# Mutating a minibinder against a Sel1 repeat-containing protein

The target is a Sel1 repeat-containing protein from Pseudomonadota.

Target sequence: MRASGKWLAGLALLSLSLLGYADSTVDTATNDGRFGQQIMTGEALSKNADRSGMLLLYCLDSSWYRLGAMFPEMSKQEKSERLIEVCQSYIDTYSVYNVLLAADYYGEPKSEQQAWQIIQDNRQRGDNQGEQEVHEMIRKYAQTLDDTPPNK

Starting binder: MREEIIDALVKKMAEKFGVDEEELKKKVKEELEKLPEPKDFEEFIENLLFVAFDVQKEILEEKGIKVEDKDIFIFTMKALHSVKAEIEAKKQ

Predicted complex (target, then binder):
């Protein structure tokens, strides 16, 4: 069975760096319309986290085969890096839910916007370990993909 | 929703490649109208991806602007996914 969205969701429990923060005063992440302010916990959190992983997986699969069909000379390594570029919006959402899962697990549930602010604060101070773990998981997943696009 | 997705994608592509947004929008919509009605949302997205890529490439060639095909296509894919994510979030 190919990986499901749940293989990506497991990263939230393995990385405390996604919960790292300074109380940043930089206004770089406010008002991203993708992310709401309702506290995410319980069944809603679990369902949306699973959905975020599933959507990321679909982006990776479809984009891999489409790049292969359009550019058959593109190496597997380049395709893997281009997947990260193409699917960045889904990676952002998945990363938000990794933070939300960890926050809920440690008894401090947060909203999507709060989690996004944590991610942006980490990026600004150069703390990108959580992002690199997601990127590396994507590269490893890409190694399991066939070079031949699926029919239909 | 489909019109909103087209307009948002065209805006991102026009900004990225420095072309006239209204010219790009008009040509993309004209080319989409030449295709059979998509049977579902997935087919609509696939049609839009290839039409937007082809039209953007044509406009850049007409203006003598050199951009590699893969850079146009990869940006179109990225922008389309971003637009889908933004529009889905508005439905909360």

All structures and outcomes here are computed predictions, and none has been tested by experiment.

## 1. D69L, F73M, H81D, A85H

All four mutations lie in binder helix 4. Phe73 rests on target Arg66, Met70 and Phe71, and His81 on target Cys59 and Tyr90. Asp69 and Ala85 only graze target Phe71 and Ser89, respectively.

The predicted effect is strongly negative, and the starting design remains the incumbent. The model cannot place the variant reliably. Losing the ring at 73 or putting a charge at 81 could be responsible.

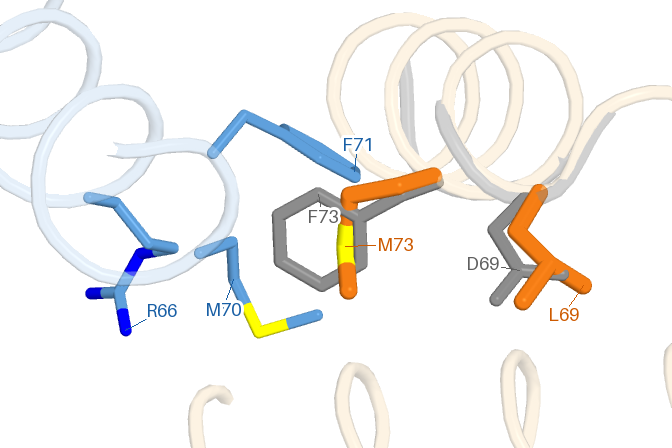
F73M and D69L superimposed near target Arg66, Met70 and Phe71, with old side chains gray, new ones orange and target residues blue. The close-ups each come from a single predicted structure, whose polar contacts are dashed; a bond that most other predictions lack is treated as absent in the text.

## 2. E15K, I74V, S82T, E86Q

Binder Glu15, in helix 1, has no lasting target contact. In helix 4, Ile74 packs against target Leu67 and Arg82, Ser82 brushes target Ser89, and Glu86 lies against target Arg34.

Predicted binding is stronger, and all four mutations carry forward. Val74 touches target Arg82, Glu85 and Val86. Gln86 still meets target Arg34 and adds a hydrogen bond to the backbone of target Asp32. Thr82 makes only light contact, and Lys15 none. A neutral amide may suit the acidic Asp32 better than glutamate does, though no mutation is isolated.

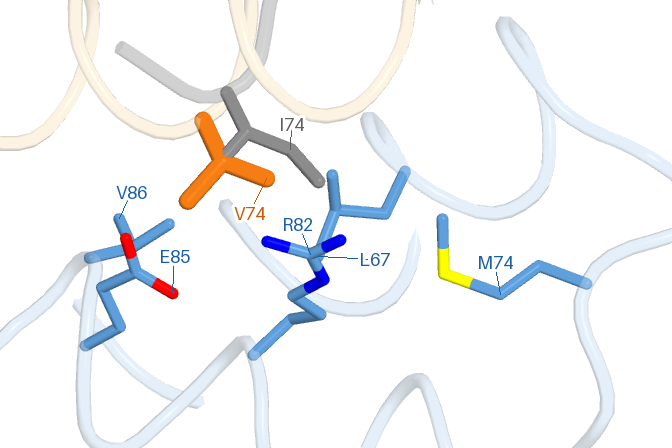
I74V beside target Leu67, Arg82, Glu85 and Val86.

## 3. E46T, D71N, K78H, H81Y

Binder Glu46, in helix 3, forms a salt bridge with target Arg66, and Asp71 forms one with target Arg82. Lys78 lies across target Glu85 and Val86, and His81 against target Cys59, Val86 and Tyr90.

The calculation heavily disfavors this variant, so the incumbent stays. No dependable pose emerges. Neutralizing both arginine partners at once may be costly, and tyrosine may crowd position 81.

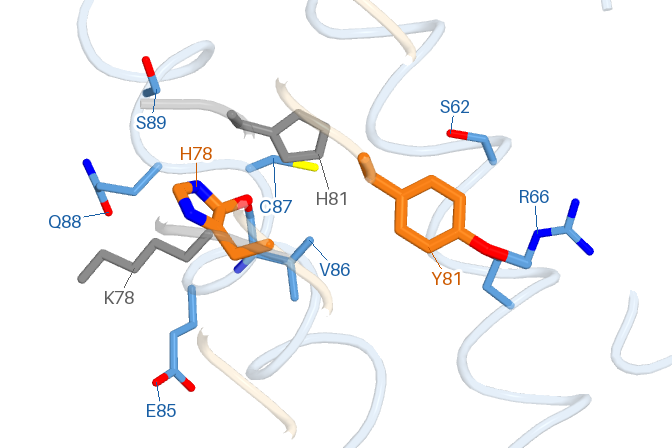
K78H and H81Y near target Arg66, Glu85, Val86 and Ser89.

## 4. E46K, F73Q, H81R, Q86D

Binder Glu46 pairs with target Arg66, and Phe73 covers target Arg66, Met70 and Phe71. His81 meets target Cys59, Val86 and Tyr90, while Gln86 reaches target Asp32 and Arg34.

By the model, this variant is far less likely to bind, and it is dropped. It docks differently: Lys46 meets target Tyr58, Gln73 meets target Asp50 and Met54, Arg81 pairs with target Asp61, and Asp86 loses contact. In the original pose, Lys46 and Asp86 would each face a like charge, which may explain the move.

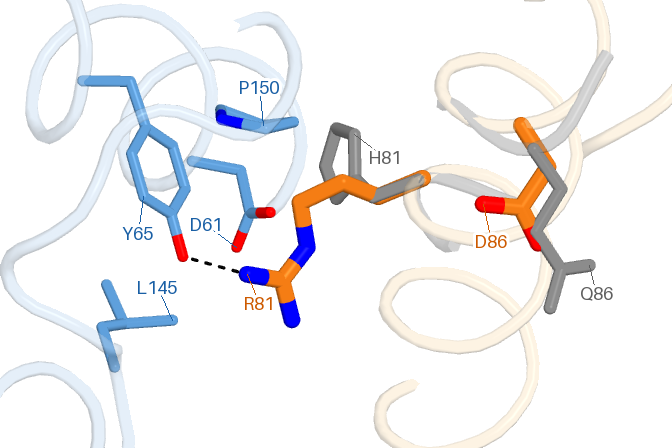
H81R and Q86D, with the designs superimposed, near target Asp61, Tyr65 and Pro150.

## 5. F50Y, D69Y, K78F, T82S

Binder Phe50, in helix 3, touches target Met70, and Asp69 touches target Phe71. Lys78 rests on target Glu85 and Val86, while Thr82 skims target Arg34 and Ser89.

Predicted binding is much weaker, leaving the incumbent in place. The pose is too uncertain to read contacts from. One possibility is that a rigid ring at 78 suits the target's Glu85 less well than a flexible, positive lysine.

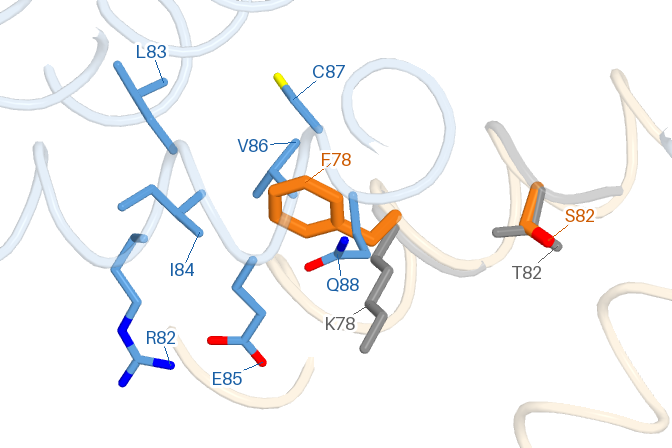
K78F and T82S superimposed near target Arg82, Glu85 and Val86.

## 6. K70R, F73E, M77L, A89P

Binder Lys70 packs on target Phe71 and Met74 and pairs with target Glu78, but sits near the like-charged target Arg82. Phe73 covers target Arg66, Met70 and Phe71. Met77 contacts target Ser63, Arg66 and Val86, and Ala89 contacts target Arg34.

The variant is strongly disfavored by the calculation and set aside. Its position on the target is unresolved. Glu73 would put a charge against a largely nonpolar patch, and Pro89 could disrupt the end of helix 4.

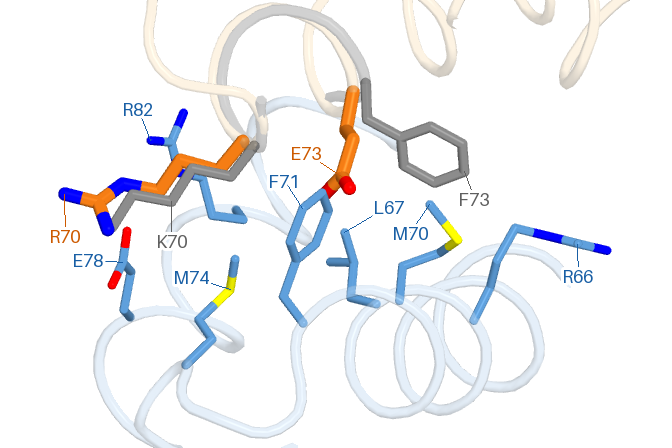
F73E and K70R superimposed near target Met70, Phe71, Glu78 and Arg82.

## 7. D69I, K70F, V74S, K78F

Binder Asp69 and Lys70 both touch target Phe71, with Lys70 also reaching target Met74 and Glu78. Val74 and Lys78 share target Glu85 and Val86, and Val74 also meets target Arg82.

The incumbent holds, as the predicted effect is sharply negative. The model settles on no pose. Two lysines near target glutamates are gone, and serine offers less nonpolar surface than valine; either change could matter.

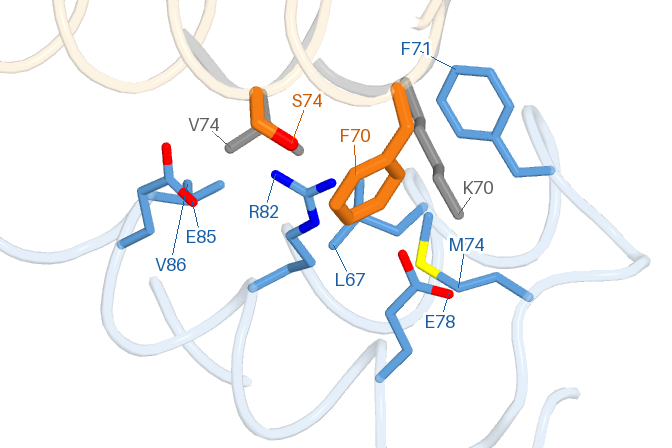
K70F and V74S superimposed near target Phe71, Met74, Arg82 and Val86.

## 8. V74S, K78Q, T82M, Q86D

These mutations run along one face of helix 4. Binder Val74 and Lys78 cover target Glu85 and Val86, Thr82 grazes target Arg34 and Ser89, and Gln86 hydrogen-bonds to the backbone of target Asp32.

Predicted binding weakens greatly, and nothing is kept. The binder shifts: Ser74 and Asp86 have no steady partners, while Gln78 and Met82 meet target Pro150 and Asn151. Reduced packing around target Val86 may let the helix slip.

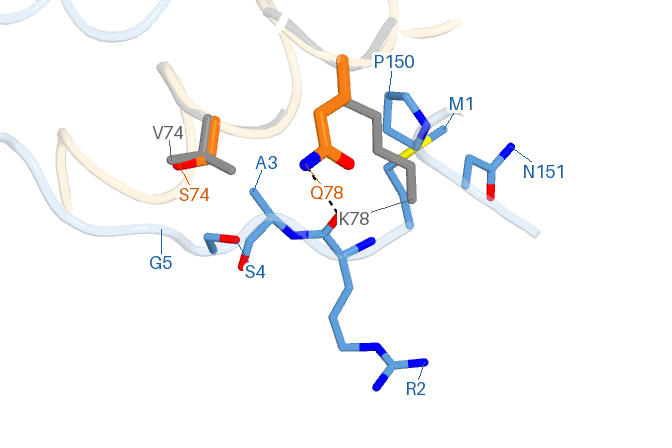
K78Q and V74S, with the designs superimposed, near target Met1, Arg2, Pro150 and Asn151.

## 9. F50L, D69K, F73Y, A85M

Binder Phe50 and Phe73 share target Met70, with Phe73 also touching target Arg66 and Phe71. Asp69 contacts target Phe71, and Ala85 contacts target Arg34.

The model rates this variant much less likely to bind, so the incumbent continues. In a different pose, Leu50 and Tyr73 gather around target Met54, Lys69 pairs with target Asp50, and Met85 has no stable contact. These contacts do not reveal which mutation drives the move.

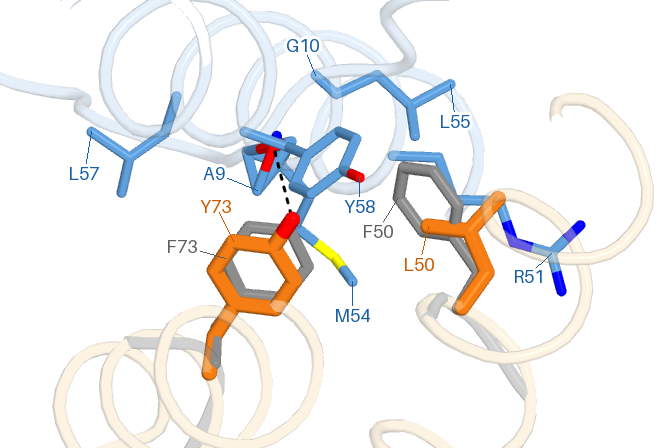
F73Y and F50L, with the designs superimposed, near target Arg51, Met54, Leu55 and Leu57.

## 10. K70Y, F73K, K84A, Q86I

Binder Lys70 pairs with target Glu78, and Phe73 lies over target Arg66, Met70 and Phe71. Lys84 just reaches target Tyr90, and Gln86 bonds to the backbone of target Asp32.

The calculation disfavors the set by a wide margin, and it is discarded. No trustworthy pose is found. Lys73 would bring positive charge near target Arg66, and isoleucine's side chain cannot make the hydrogen bond of Gln86.

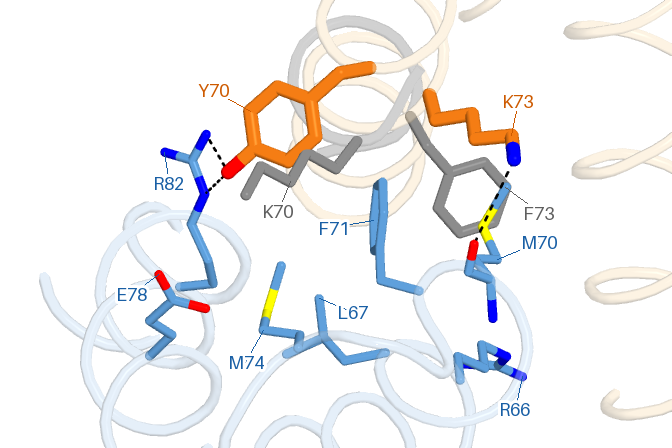
K70Y and F73K near target Arg66, Met70, Phe71 and Glu78.

## 11. L49F, M77L, A85S, A89M

Binder Leu49, in helix 3, leans on target Arg66, and Met77 on target Ser63, Arg66 and Val86. Ala85 and Ala89 both touch target Arg34.

The predicted effect is large and negative; the incumbent is unchanged. Phe49 only brushes target Arg66, Leu77 loses target Ser63, and Ser85 makes faint contact, although Met89 keeps target Arg34. Branched leucine may lack methionine's reach, but these modest contact changes do not fully explain so large a drop.

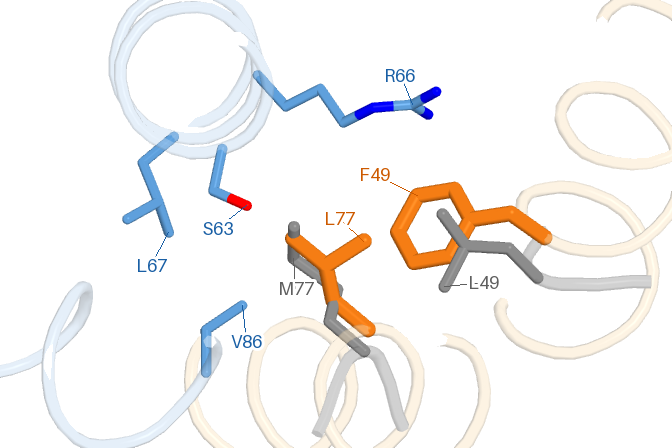
M77L and L49F beside target Ser63, Arg66, Leu67 and Val86.

## 12. E46W, F50L, D71E, M77K

Binder Glu46 and Asp71 pair with target Arg66 and Arg82, respectively. Phe50 touches target Met70, and Met77 sits among target Ser63, Arg66 and Val86.

Predicted binding is far weaker, and the mutations are not retained. The model offers no reliable placement. Lys77 would put positive charge beside target Arg66 just as Trp46 removes that arginine's acidic partner, a plausible double penalty.

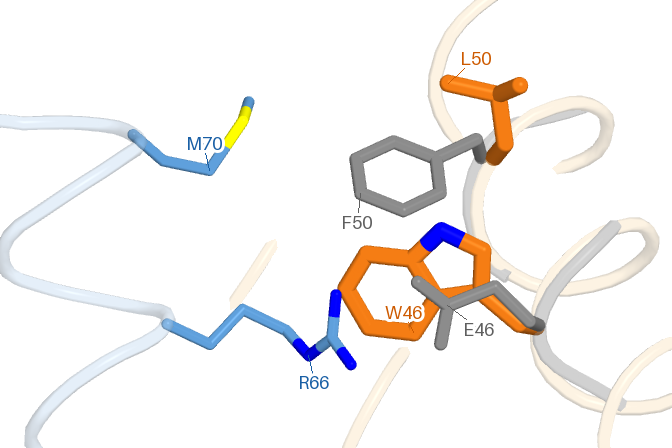
E46W and F50L superimposed near target Arg66 and Met70.

## 13. F50V, D69N, K84I, Q86M

Binder Phe50 contacts target Met70, and Asp69 contacts target Phe71. Lys84 grazes target Tyr90, while Gln86 engages target Asp32 and Arg34.

This variant is much less likely to bind, by the model, and the incumbent stands. The pose shifts, leaving Val50, Ile84 and Met86 without steady contacts and Asn69 just touching target Phe71. Binder Ala85 and Ala89 also leave target Arg34, suggesting that the end of helix 4 comes loose.

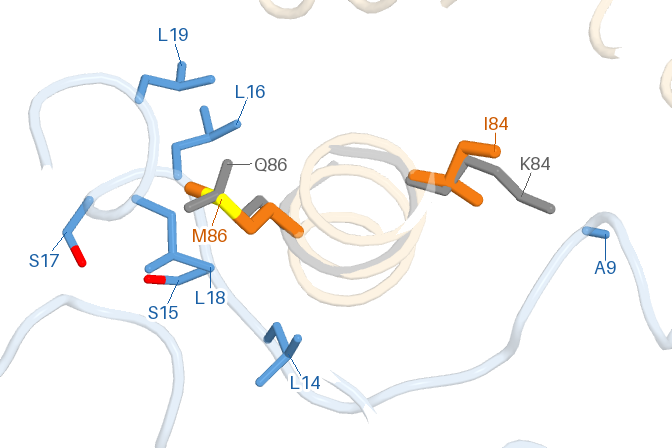
Q86M and K84I, with the designs superimposed, near target Leu14, Leu16, Leu18 and Leu19.

## 14. D69N, M77G, H81F, Q86E

Binder Asp69 touches target Phe71, and Met77 packs on target Ser63, Arg66 and Val86. His81 meets target Cys59, Val86 and Tyr90, and Gln86 meets target Asp32 and Arg34.

The calculation strongly disfavors the combination, which goes no further. Its docking is uncertain. Glycine probably both empties a central packing site and destabilizes the helix, while phenylalanine removes the polar atoms at 81.

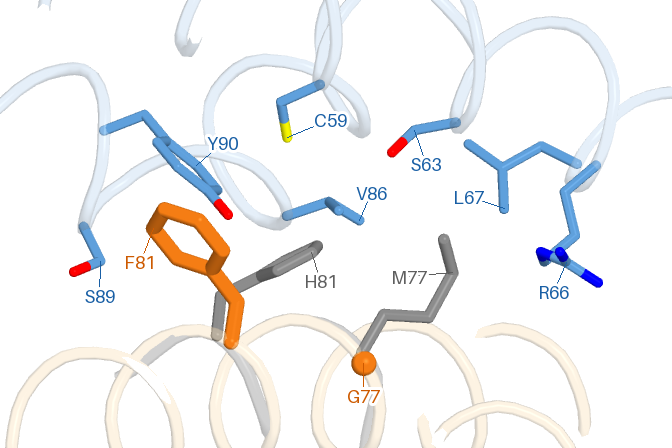
H81F and M77G superimposed near target Cys59, Ser63, Val86 and Tyr90.

## 15. E46Q, F50Y, F73Y, H81Q

Binder Glu46 pairs with target Arg66. Phe50 and Phe73 share target Met70, with Phe73 also on target Arg66 and Phe71. His81 contacts target Cys59, Val86 and Tyr90.

The predicted effect is about neutral, so the incumbent stays. Tyr73 keeps target Met70 and Phe71, and Gln81 keeps target Cys59 and Tyr90. Gln46 and Tyr50 lose contact, but binder Glu42 now pairs with target Arg66 and hydrogen-bonds to target Tyr58, perhaps compensating. The tyrosines seem tolerable here, so they may not be what hurts steps 5 and 9.

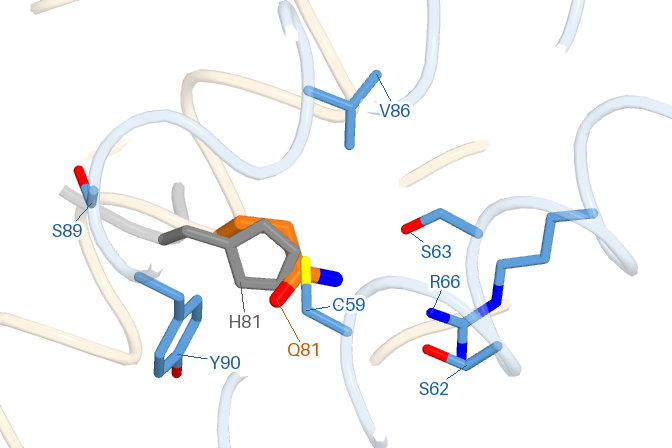
H81Q among target Cys59, Ser63, Val86 and Tyr90.

## 16. A8R, K70E, H81N, E88D

Binder Ala8, in helix 1, and Glu88, late in helix 4, have no steady target contacts. Lys70 pairs with target Glu78 but lies near target Arg82. His81 rests on target Cys59, Val86 and Tyr90.

The predicted effect is positive, and this variant becomes the incumbent. Glu70 forms a salt bridge with target Arg82 while keeping target Phe71 and Met74. Asn81 touches target Cys59 and hydrogen-bonds to the backbone of target Val86. Asp88 packs on target Leu55 and hydrogen-bonds to target Tyr90, with a backbone hydrogen bond to target Arg51. Arg8 makes no contact. Turning repulsion into attraction and adding polar anchors may both help, though their shares cannot be separated.

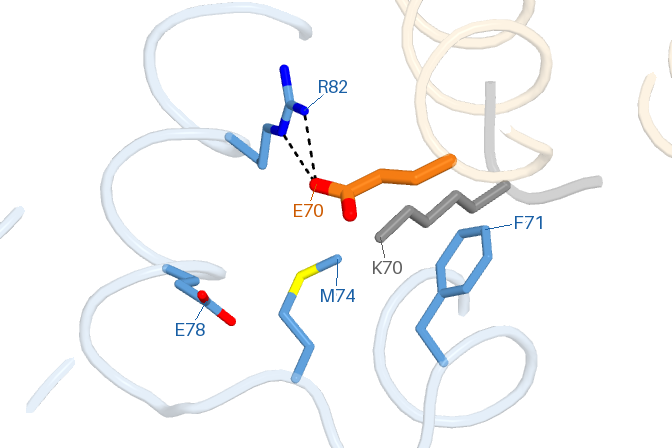
K70E beside target Phe71, Met74, Glu78 and Arg82.

## 17. F53W, K84E, Q86E, Q92E

Binder Phe53, in helix 3, packs on target Met70. Lys84 sits near the like-charged target Arg66, Gln86 touches target Asp32, and the terminal Gln92 hydrogen-bonds to target Glu112.

Predicted binding is weaker, and the incumbent is retained. Trp53 keeps target Met70, and Glu86 moves to target Arg34. Glu84 only grazes target Tyr90, gaining no salt bridge, and Glu92 loses contact. Repulsion from target Asp32 and Glu112 may outweigh any relief at 84.

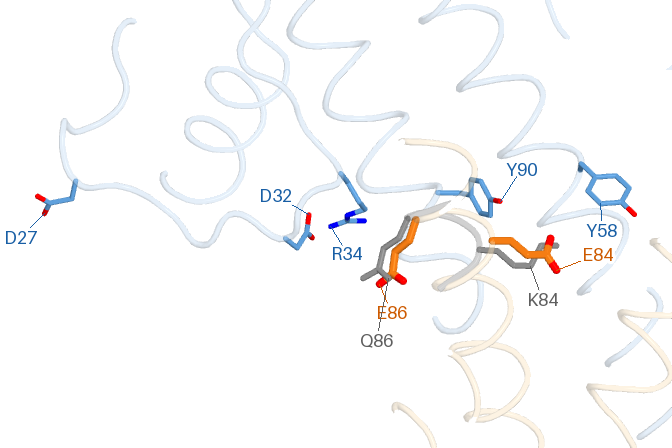
Q86E and K84E near target Asp32, Arg34, Tyr58 and Tyr90.

## 18. K15L, F53W, M77I, K91D

Binder Lys15 has no steady target contact, and Lys91 brushes target Arg51. Phe53 rests on target Met70, and Met77 on target Ser63, Leu67 and Val86.

The calculation disfavors this variant, and the incumbent remains. Leu15, Trp53 and Asp91 keep their predecessors' contacts or lack of them, while Ile77 loses target Ser63. As in step 17, binder Glu70 stops packing on target Arg82, so the shared tryptophan may nudge the interface. Isoleucine's shorter reach could also contribute.

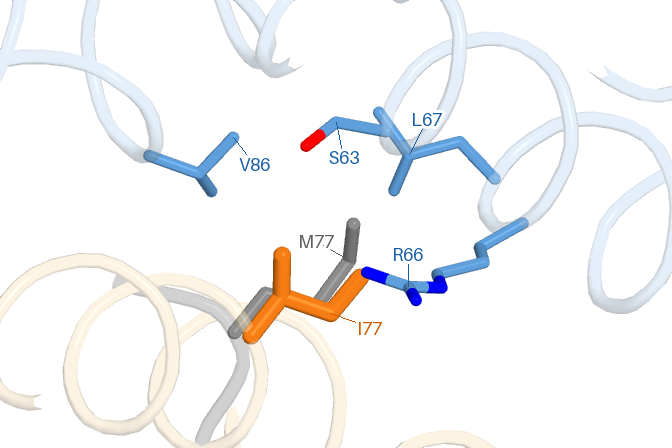
M77I beside target Ser63, Arg66, Leu67 and Val86.

## The resulting design and what the target favors

The best design comes from step 16. It carries A8R, E15K, K70E, I74V, H81N, S82T, E86Q and E88D, and the calculation favors it greatly over the start, with a confidently predicted interface.

Final binder: MREEIIDRLVKKMAKKFGVDEEELKKKVKEELEKLPEPKDFEEFIENLLFVAFDVQKEILEEKGIKVEDEDIFVFTMKALNTVKAQIDAKKQ

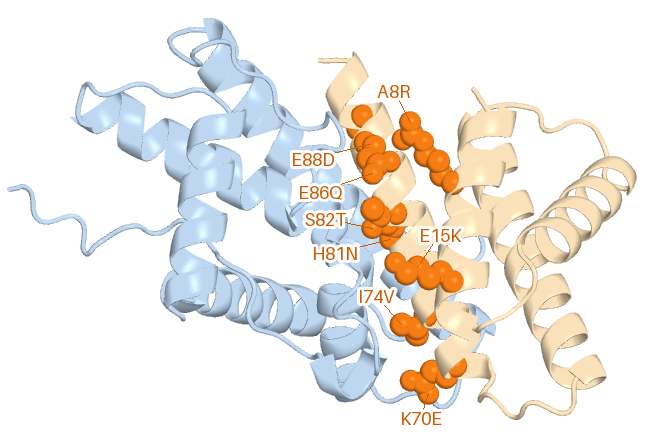
The whole final complex, with the target pale blue, the binder pale orange and side chains that differ from the start as orange spheres.

Because mutations always come in groups, preferences at single positions are inferences. The predictions favor an interface carried by binder helix 4, with a nonpolar center: phenylalanine or tyrosine at 73 against target Met70 and Phe71, valine at 74, and methionine at 77 against target Ser63, Leu67 and Val86. From helix 3, Leu49 and Phe53 cover target Arg66 and Met70, and Glu42 bonds to target Tyr58.

Around that center, the model favors acids at binder 70 and 71 facing target Arg82, and lysine at 78 over target Glu85 and Val86. Further along, it favors modest polar side chains: Asn81 by the target's Val86 backbone, Thr82 by target Ser89, and Asp88 by target Tyr90. Neutral glutamines at 86 and 92 suit target Asp32 and Glu112.

The predictions argue against nonaromatic residues at binder 73, serine at 74, replacing Met77 or Lys78, and charged or large aromatic residues at 81. They also discourage tryptophan at 53 and acids at 86 or 92, where the target presents acids of its own.